# Mutations in a nanobody designed against RelE

The target is the bacterial addiction module toxin RelE.

Target sequence: MNIIGLVVINLFIEQHPDVRSSLNVWIKATSKARWKNIIEIRQIYSHADAVGTCTVFNIKGNHYRLITKINYRTQTVSIEKVLTHAEYDKAKWKKGCDR

Starting nanobody, numbered sequentially along the chain: QWQLVESGGGLVQAGGSLRLSCTASGFVARLDAMGWYRQTAGNEREWVAFIYRSGSPIYADSVEGRFTISRDNAKNTVYLQMNSLKPEDTAVYYCAALTEYSGSLGFDKYWGQGTPVTVSS

Folding the sequences together gives this model.
């Protein structure tokens, strides 16, 4: 799939260097994948969750969350945010998932 | 030849405000984000705030709620409004422009000359 917004991931890694390898694995897997729906995603990322228009991935166990929007027709994954567990629990990110 | 032209900065008392600006010109590549890093003596540069080409902002935890980044697309200029300044905000602030790589980690960074900000107690 085509990944858009990698600058979001790169800036997050500068503040959270420990997530680098896990996010790189996600980038490699996603770039090679041709997922048609969330069921196919869950074969590899079993805790992936659809929240409104967003798809949420667990990164490095439950330490981080990757918030994306996926267009299955165009095979495009857009990076919206990367969050720590604490930021995810505040739920501020959910507003961007209504559209 | 590309340029990042910075302005603003200076000396301010704690609790005060400053506004930085940065104008980009002469870039061949599309810029994916613009914003600021800052650097204190003996430390690496750390990013402070960025605004994506979409207009969405992102802030480091240490400045969220105090700093606001905005963009004037007509002038290709970004602004950093720094409110409630603390002595810990004392640094050289570097305007940066970023271009991302396709399908891989890493991005190219383009640096301004830096703008000193001093916050006295």
């Amino acid at each position: 799939m085509n990944i858009i917004g990698l600058v979001v991931i790169n800036l997050f890694i500068e503040q959270h260097p420990d997530v680098r390898s896990s996010l790189n694995v996600w980038i490699k897997a996603t770039s090679k994948a041709r997922w048609k729906n969330i069921i196919e995603i869950r074969q590899i990322y079993s805790h992936a969750d659809a929240v409104g228009t967003c798809t949420v991935f667990n990164i490095k166990g439950n330490h981080y969350r990757l918030i994306t929007k996926i267009n299955y027709r165009t095979q495009t994954v857009s990076i919206e945010k990367v969050l720590t567990h604490a930021e995810y629990d505040k739920a501020k990110w959910k507003k961007g998932c209504d559209r | 030849q590309w340029q990042l032209v910075e302005s603003g900065g200076g000396l301010v008392q704690a609790g005060g405000s400053l506004r930085l600006s940065c104008t980009a010109s002469g870039f061949v590549a599309r810029l994916d984000a613009m914003g600021w890093y800052r650097q204190t003596a003996g430390n690496e540069r750390e990013w402070v705030a960025f605004i994506y080409r979409s207009g969405s902002p992102i802030y480091a935890d240490s400045v969220e709620g105090r700093f606001t980044i905005s963009r004037d697309n007509a002038k290709n200029t970004v602004y950093l409004q720094m409110n409630s300044l603390k002595p810990e905000d004392t640094a050289v602030y570097y305007c940066a422009a970023l271009t991302e790589y396709s399908g891989s980690l890493g991005f190219d960074k383009y640096w301004g000359q830096g703008t000193p900000v001093t916050v006295s107690s």

All structures and binding effects described here are computed predictions, and experiments would be needed to confirm them.

## Ser104→Ala

The first candidate carries Ser104→Ala in the binder's CDR3 loop, where the serine only grazes target Leu6. Following this mutation, the complex shows improved predicted binding, and Ala104 is carried forward. The alanine stays in light contact with Leu6 and also brushes target Ile27. Both neighbours are aliphatic, so a methyl group probably suits them better than a hydroxyl, which is costly to shield from water without a hydrogen-bond partner.

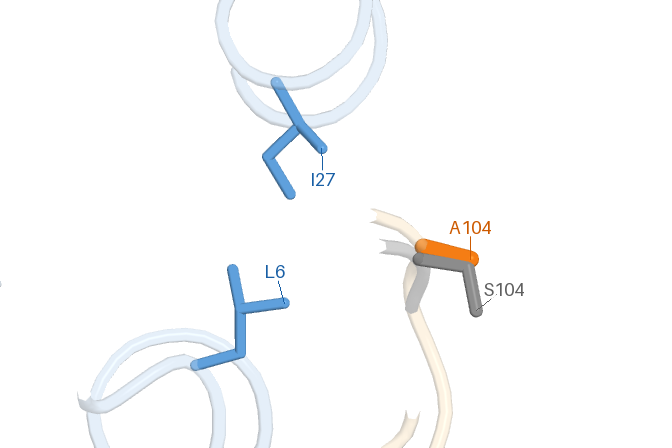
Binder Ser104→Ala, with the old side chain in gray, the new one in orange, and target Leu6 and Ile27 in blue. Here and below, any dashes link polar atoms that lie close in one sampled model; the text follows the consensus of the predictions, so the two can differ.

## Gly103→Tyr

Gly103→Tyr adds an aromatic ring to CDR3, where the glycine lies lightly against target Leu6, Ile27, Lys28 and Ser31. Judged against the best design so far, it confers greatly diminished predicted binding and is dropped. The tyrosine rests on Ser31, while binder Tyr52 gains contact with target Gly5 and binder Leu98 loses target Leu11. These changes suggest that the ring can be accommodated only by shifting the binder.

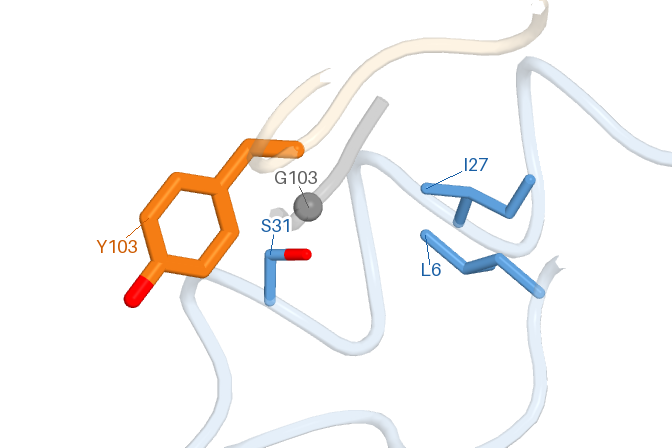
Binder Gly103→Tyr with target Leu6, Ile27 and Ser31.

## Gly103→Ile

Gly103→Ile places a branched aliphatic side chain at the same site, beside target Leu6, Ile27, Lys28 and Ser31. The mutation sharply decreases the binder's predicted affinity, so Gly103 stays. No reliable bound arrangement emerges. Together with the tyrosine result, this suggests that the position has little room for a side chain or needs a backbone conformation that glycine adopts most easily.

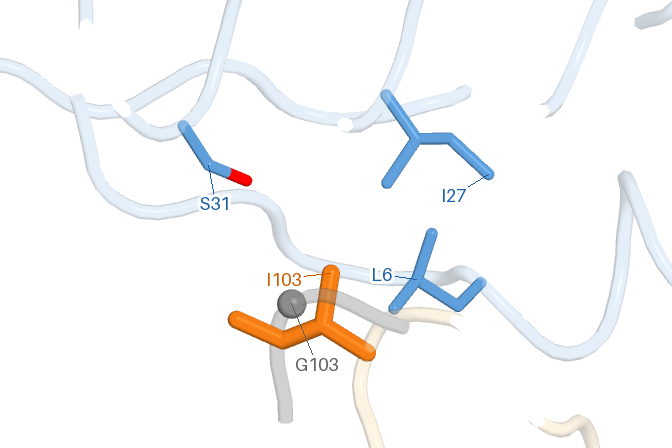
Binder Gly103→Ile with target Leu6, Ile27 and Ser31.

## Glu100→Met

Glu100→Met replaces a CDR3 glutamate that lies against target Gly5 and Leu6 and hydrogen-bonds to the backbone of Leu6 and Val7. The computed binding outlook is strongly negative, and Glu100 is retained. Methionine touches Leu6 and Val7 without those bonds. Binder Ile58 gains target Val8, but binder Leu98, Leu105 and Phe107 lose target Leu11, Arg20 and Val7, respectively. Leu6 and Val7 begin a helix, so the carboxylate probably caps exposed backbone NH groups, a role that methionine fills poorly.

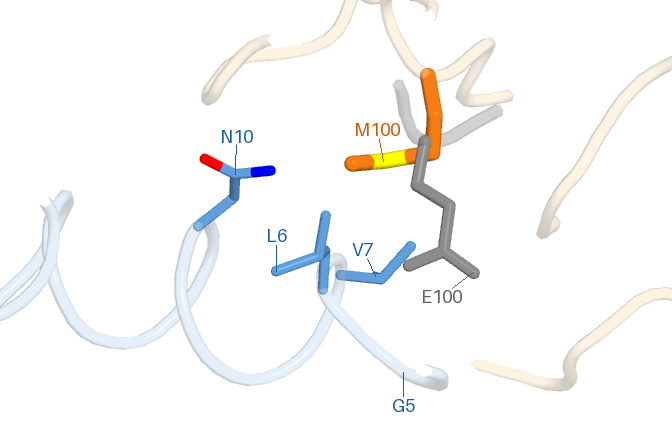
Binder Glu100→Met with target Gly5, Leu6, Val7 and Asn10.

## Leu105→Trp

Leu105→Trp enlarges a CDR3 residue nestled among target Ile13, Arg20, Asn24 and Ile27. Following the mutation, modelled binding is severely impaired, and the candidate is set aside. Tryptophan keeps only Asn24 and Ile27 as close partners, and the backbone hydrogen bond from binder Gly106 to target Asn10 disappears. The indole seems too large for the leucine's site and may displace the adjoining backbone.

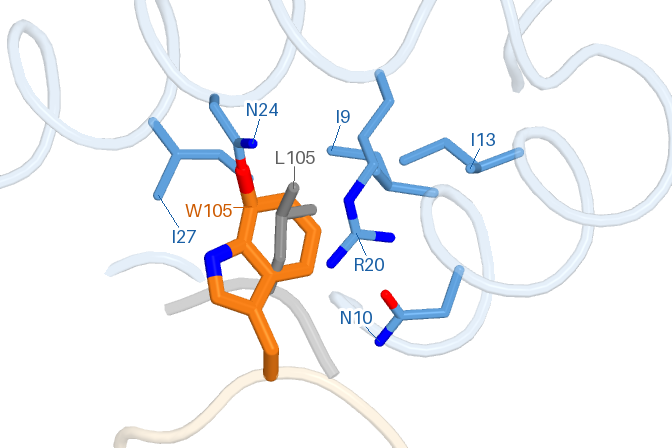
Binder Leu105→Trp with target Ile9, Asn10, Ile13, Arg20, Asn24 and Ile27.

## Phe107→Ser

Phe107→Ser removes a CDR3 ring that covers target Val7, Asn10 and Leu11. Relative to the best design so far, it confers much weaker predicted binding and is not kept. The binder cannot be placed on the target with confidence, so the serine's contacts are unknown. A small polar residue plausibly leaves this largely nonpolar face of the helix poorly covered.

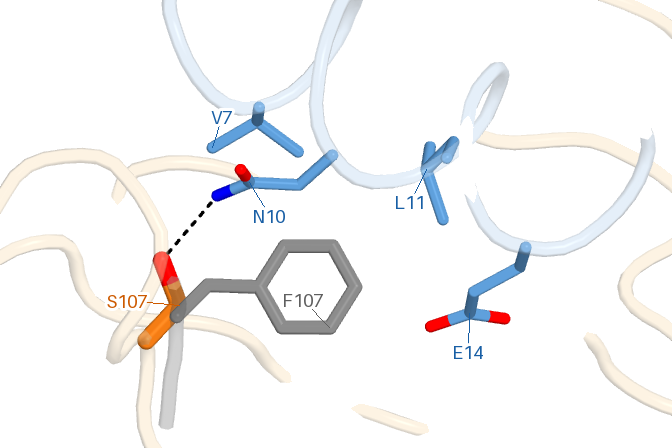
Binder Phe107→Ser with target Val7, Asn10, Leu11 and Glu14.

## Gly106→Ser

Gly106→Ser alters the CDR3 residue whose backbone hydrogen-bonds to target Asn10. The mutation greatly decreases computed affinity, and Gly106 remains. Serine makes only glancing contact with Asn10, without the bond. Binder Trp47 also loses its hydrogen bond to the target Leu11 backbone, and binder Leu98 and Leu105 separate from target Leu11 and Arg20, respectively. Even a small side chain appears to disturb the loop's close approach to the helix.

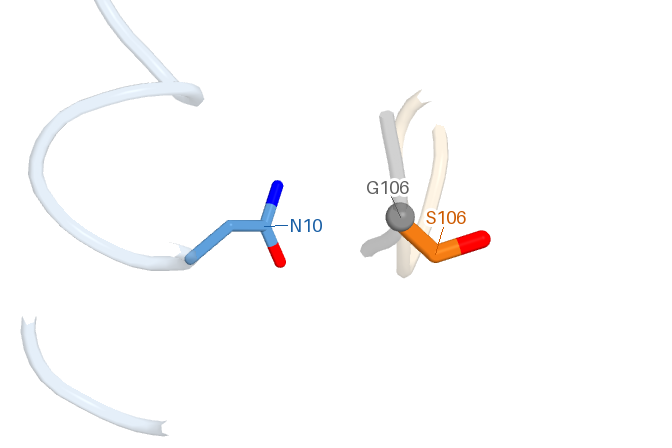
Binder Gly106→Ser with target Asn10.

## Phe107→Val

Phe107→Val substitutes a compact hydrophobic residue for the ring over target Val7, Asn10 and Leu11. The predicted binding outlook is positive, and Val107 joins Ala104 in the best design so far. Valine sits against target Leu6, Val7 and Asn10. Binder Trp47 gains a backbone hydrogen bond to target Gln15 and binder Tyr52 reaches Leu11, although binder Leu105 loses contact with target Ile13, Arg20 and Asn24. Given the serine result, nonpolar character seems to matter more here than bulk or aromaticity.

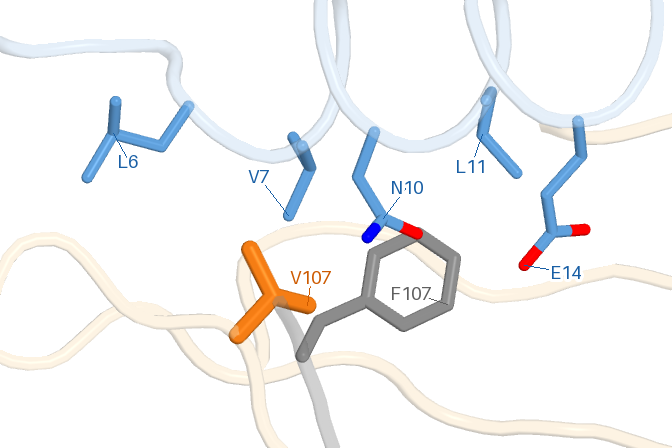
Binder Phe107→Val with target Leu6, Val7, Asn10, Leu11 and Glu14.

## Tyr52→Trp

Tyr52→Trp widens a CDR2 side chain that now contacts target Val7, Val8 and Leu11. With this mutation, the complex shows severely impaired predicted binding, and tryptophan is not adopted. There is no dependable model of the bound state. One possibility is that the fused rings crowd the helix and keep neighbouring binder residues from settling against it.

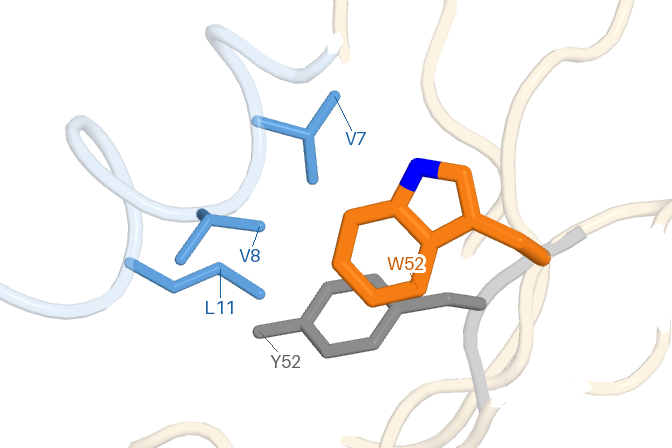
Binder Tyr52→Trp with target Val7, Val8 and Leu11.

## Phe50→Leu

Phe50→Leu exchanges the CDR2 ring resting on target Leu11 for a smaller aliphatic group. Compared with the best design so far, it confers greatly diminished computed binding, so Phe50 stays. The binder's placement becomes uncertain, leaving no contacts to explain the result. Because leucine is also nonpolar, the size or flat shape of the ring may be what matters.

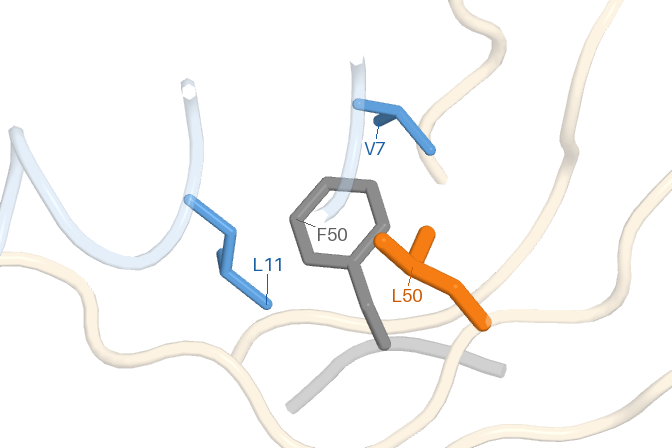
Binder Phe50→Leu with target Val7 and Leu11.

## Asp32→Leu

Asp32→Leu removes a charge from CDR1, where the aspartate touches target Val7. The mutation markedly decreases the binder's expected affinity and is discarded. No trustworthy complex is obtained. Although leucine might seem a natural partner for valine, the aspartate may help to shape the binder's loops or may favor a partly solvated position.

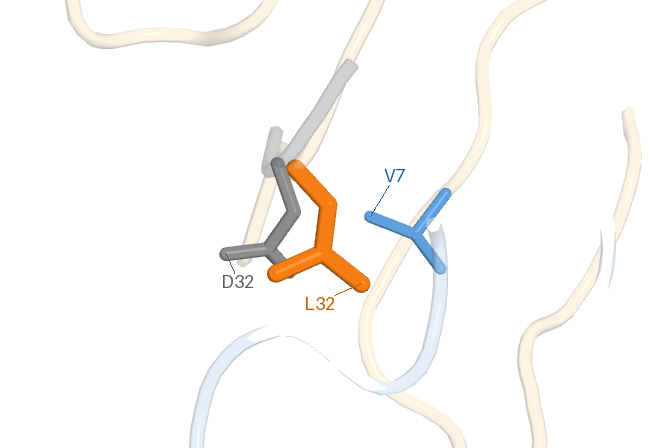
Binder Asp32→Leu with target Val7.

## Ala33→Leu

Ala33→Leu extends the next CDR1 residue, which only just reaches target Val7. The modelled binding outlook is strongly negative, and Ala33 is kept. Leucine makes fuller contact with Val7, but binder Asp32 loses that partner, and binder Tyr52 and Leu105 lose target Leu11 and Leu6, respectively. The added bulk may act as a wedge, gaining local contact at the expense of the wider fit.

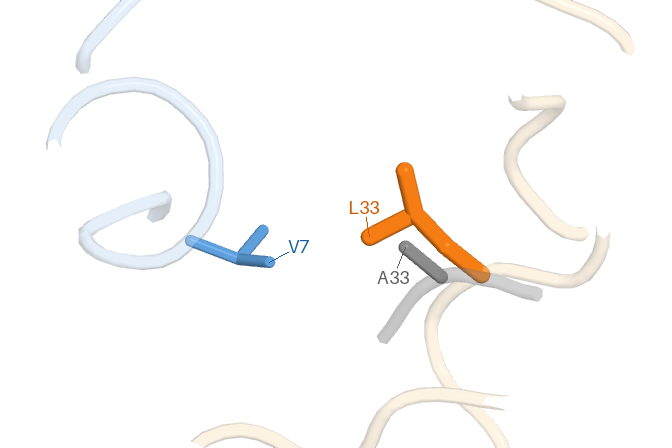
Binder Ala33→Leu with target Val7.

## Tyr52→Leu

Tyr52→Leu shortens the CDR2 side chain spanning target Val7, Val8 and Leu11. Following this mutation, predicted binding improves, and Leu52 is carried forward with Ala104 and Val107. Leucine keeps only Val7 as a close partner, while binder Ala33, Ile58 and Leu105 gain contact with target Val7, Leu11 and Ile13, respectively. Binder Asp32 and Leu98 lose Val7, and the backbone bond from binder Trp47 to target Gln15 disappears. A smaller residue may let its neighbours settle around the helix, which would also fit the tryptophan result.

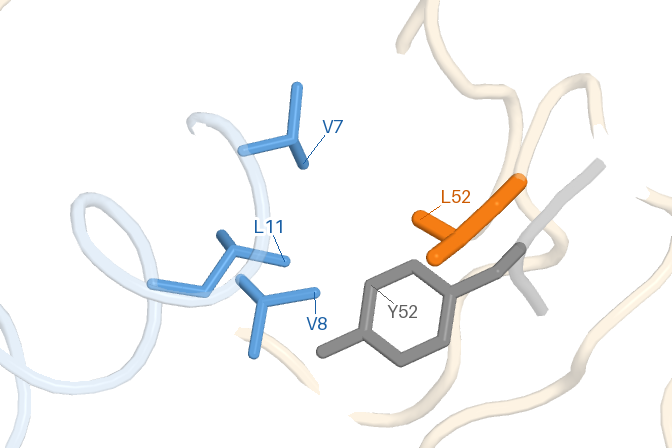
Binder Tyr52→Leu with target Val7, Val8 and Leu11.

## Phe50→Asn

Phe50→Asn puts a polar amide in place of the CDR2 ring on target Leu11. Judged against the best design so far, it confers far weaker predicted binding and is dropped. Asparagine still touches Leu11, but binder Trp47 loses its hydrogen bond to that residue's backbone and its packing against target Leu11 and Glu14. New contacts from binder Leu98 to target Val7 and binder Glu100 to target Gly5 do not compensate. As leucine also fares poorly here, the ring may both cover Leu11 and support Trp47.

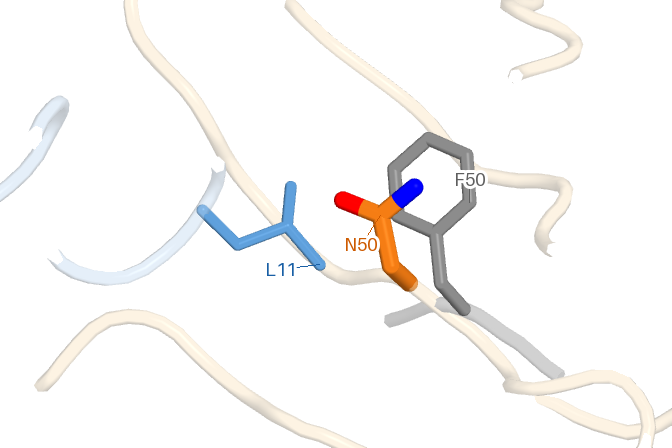
Binder Phe50→Asn with target Leu11.

## Leu105→Phe

Leu105→Phe changes the CDR3 leucine, which in the current model contacts target Ile13, Arg20, Asn24 and Ile27. The mutation steeply decreases computed affinity, so leucine is retained. The ring lies instead against target Leu6, Ile27 and Ser31, and binder Leu52 moves from target Val7 to Val8. As with tryptophan, binder Gly106 loses its hydrogen bond to target Asn10, suggesting that an aromatic group cannot seat this loop as leucine does.

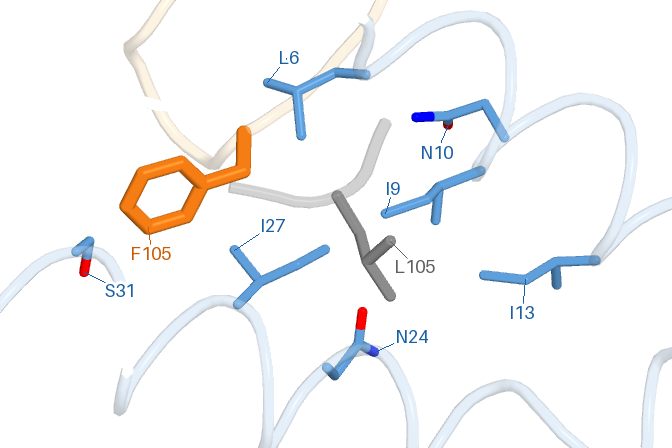
Binder Leu105→Phe with target Leu6, Ile9, Asn10, Ile13, Asn24, Ile27 and Ser31.

## Ala29→Phe

Ala29→Phe adds a ring at a CDR1 position with no persistent target contact. The predicted binding outlook is about neutral, and the best design so far keeps Ala29. Phenylalanine likewise finds no lasting partner, probably because the position lies outside the interface.

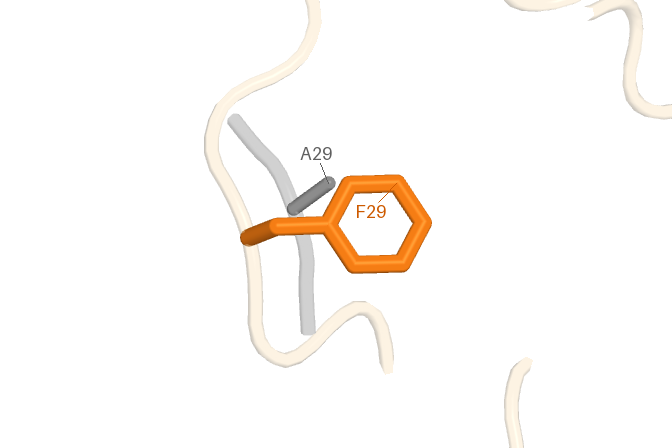
Binder Ala29→Phe, with no target residue near enough to be drawn.

## Leu105→Gln

Leu105→Gln introduces a polar side chain into the site formed by target Ile13, Arg20, Asn24 and Ile27. Following the mutation, modelled binding is impaired, though less than with the aromatic replacements, and Leu105 stays. Glutamine keeps Ile27 and hydrogen-bonds to target Ser31, but the bond between binder Gly106 and target Asn10 is again lost. Binder Ala33 and Leu52 also leave target Val7. The new polar contact apparently cannot replace leucine's nonpolar fit.

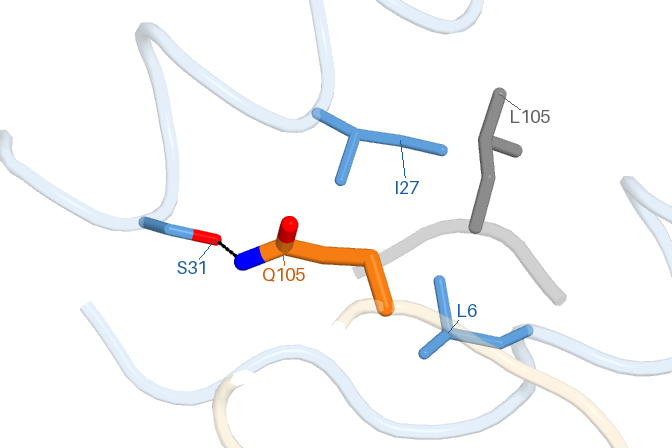
Binder Leu105→Gln with target Leu6, Ile27 and Ser31, the old binder superimposed on the new pose.

## Val107→Gln

Val107→Gln lengthens the CDR3 residue now resting against target Asn10 and makes it polar. Against the best design so far, it confers greatly diminished predicted binding and is not adopted. Glutamine only skims target Val7, Asn10, Leu11 and Glu14, and binder Glu100 loses its hydrogen bonds to the backbone of target Leu6 and Val7. Both polar residues tried here fare poorly, consistent with a need for hydrophobic packing.

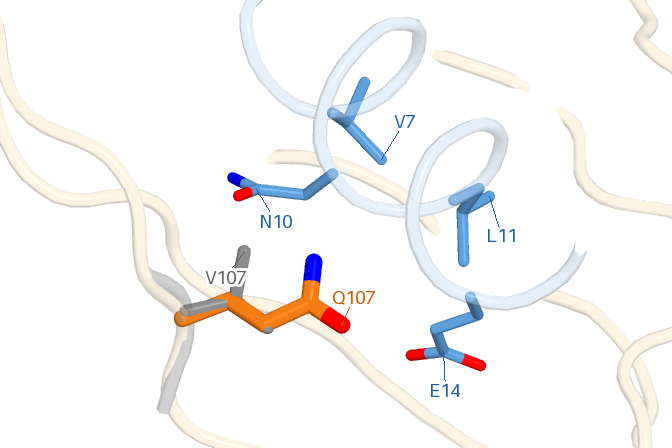
Binder Val107→Gln with target Val7, Asn10, Leu11 and Glu14.

## Tyr52→Leu, Ser104→Ala and Phe107→Val together

The best design overall combines these mutations. It is predicted to bind far better than the starting nanobody, and its interface is modelled with confidence.

Final sequence: QWQLVESGGGLVQAGGSLRLSCTASGFVARLDAMGWYRQTAGNEREWVAFILRSGSPIYADSVEGRFTISRDNAKNTVYLQMNSLKPEDTAVYYCAALTEYSGALGVDKYWGQGTPVTVSS

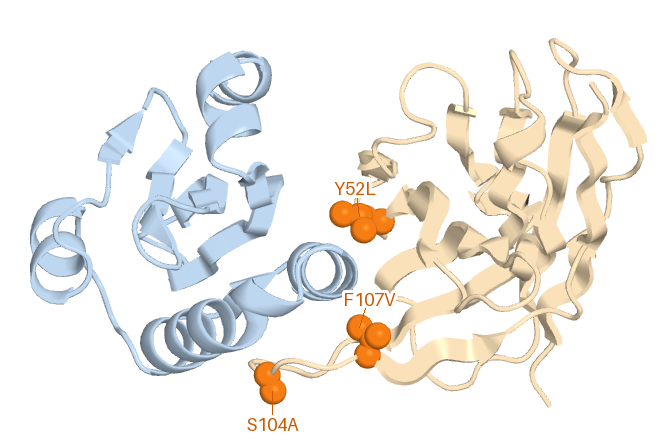
The final complex, with the target in pale blue, the binder in pale orange and the side chains that differ from the start as orange spheres.

## What the predictions favor against RelE

The predictions favor a closely fitted nonpolar surface over the target helix bearing Val7 and Leu11. Binder Ala33 and Leu52 meet Val7, while binder Trp47, Phe50, Ile58 and Leu98 surround Leu11. Among the residues tried, binder position 50 prefers its aromatic ring, positions 52 and 107 prefer compact aliphatic side chains, and position 104 prefers alanine. Leucine at 105 best fits the adjoining site of target Ile13, Arg20, Asn24 and Ile27.

Polar contacts frame this surface. Binder Glu100 bonds to the backbone at the start of the helix, and the backbone of binder Gly106 bonds to target Asn10. Target Glu14 forms a hydrogen bond with framework Tyr37 of the binder and a salt bridge with binder Lys109, although no candidate tests these contacts directly.

The predictions disfavor replacing binder Gly103 or Gly106, exchanging Asp32 or Glu100 for nonpolar residues, adding bulk at 33, 52 or 105, and placing polar side chains at 50, 105 or 107.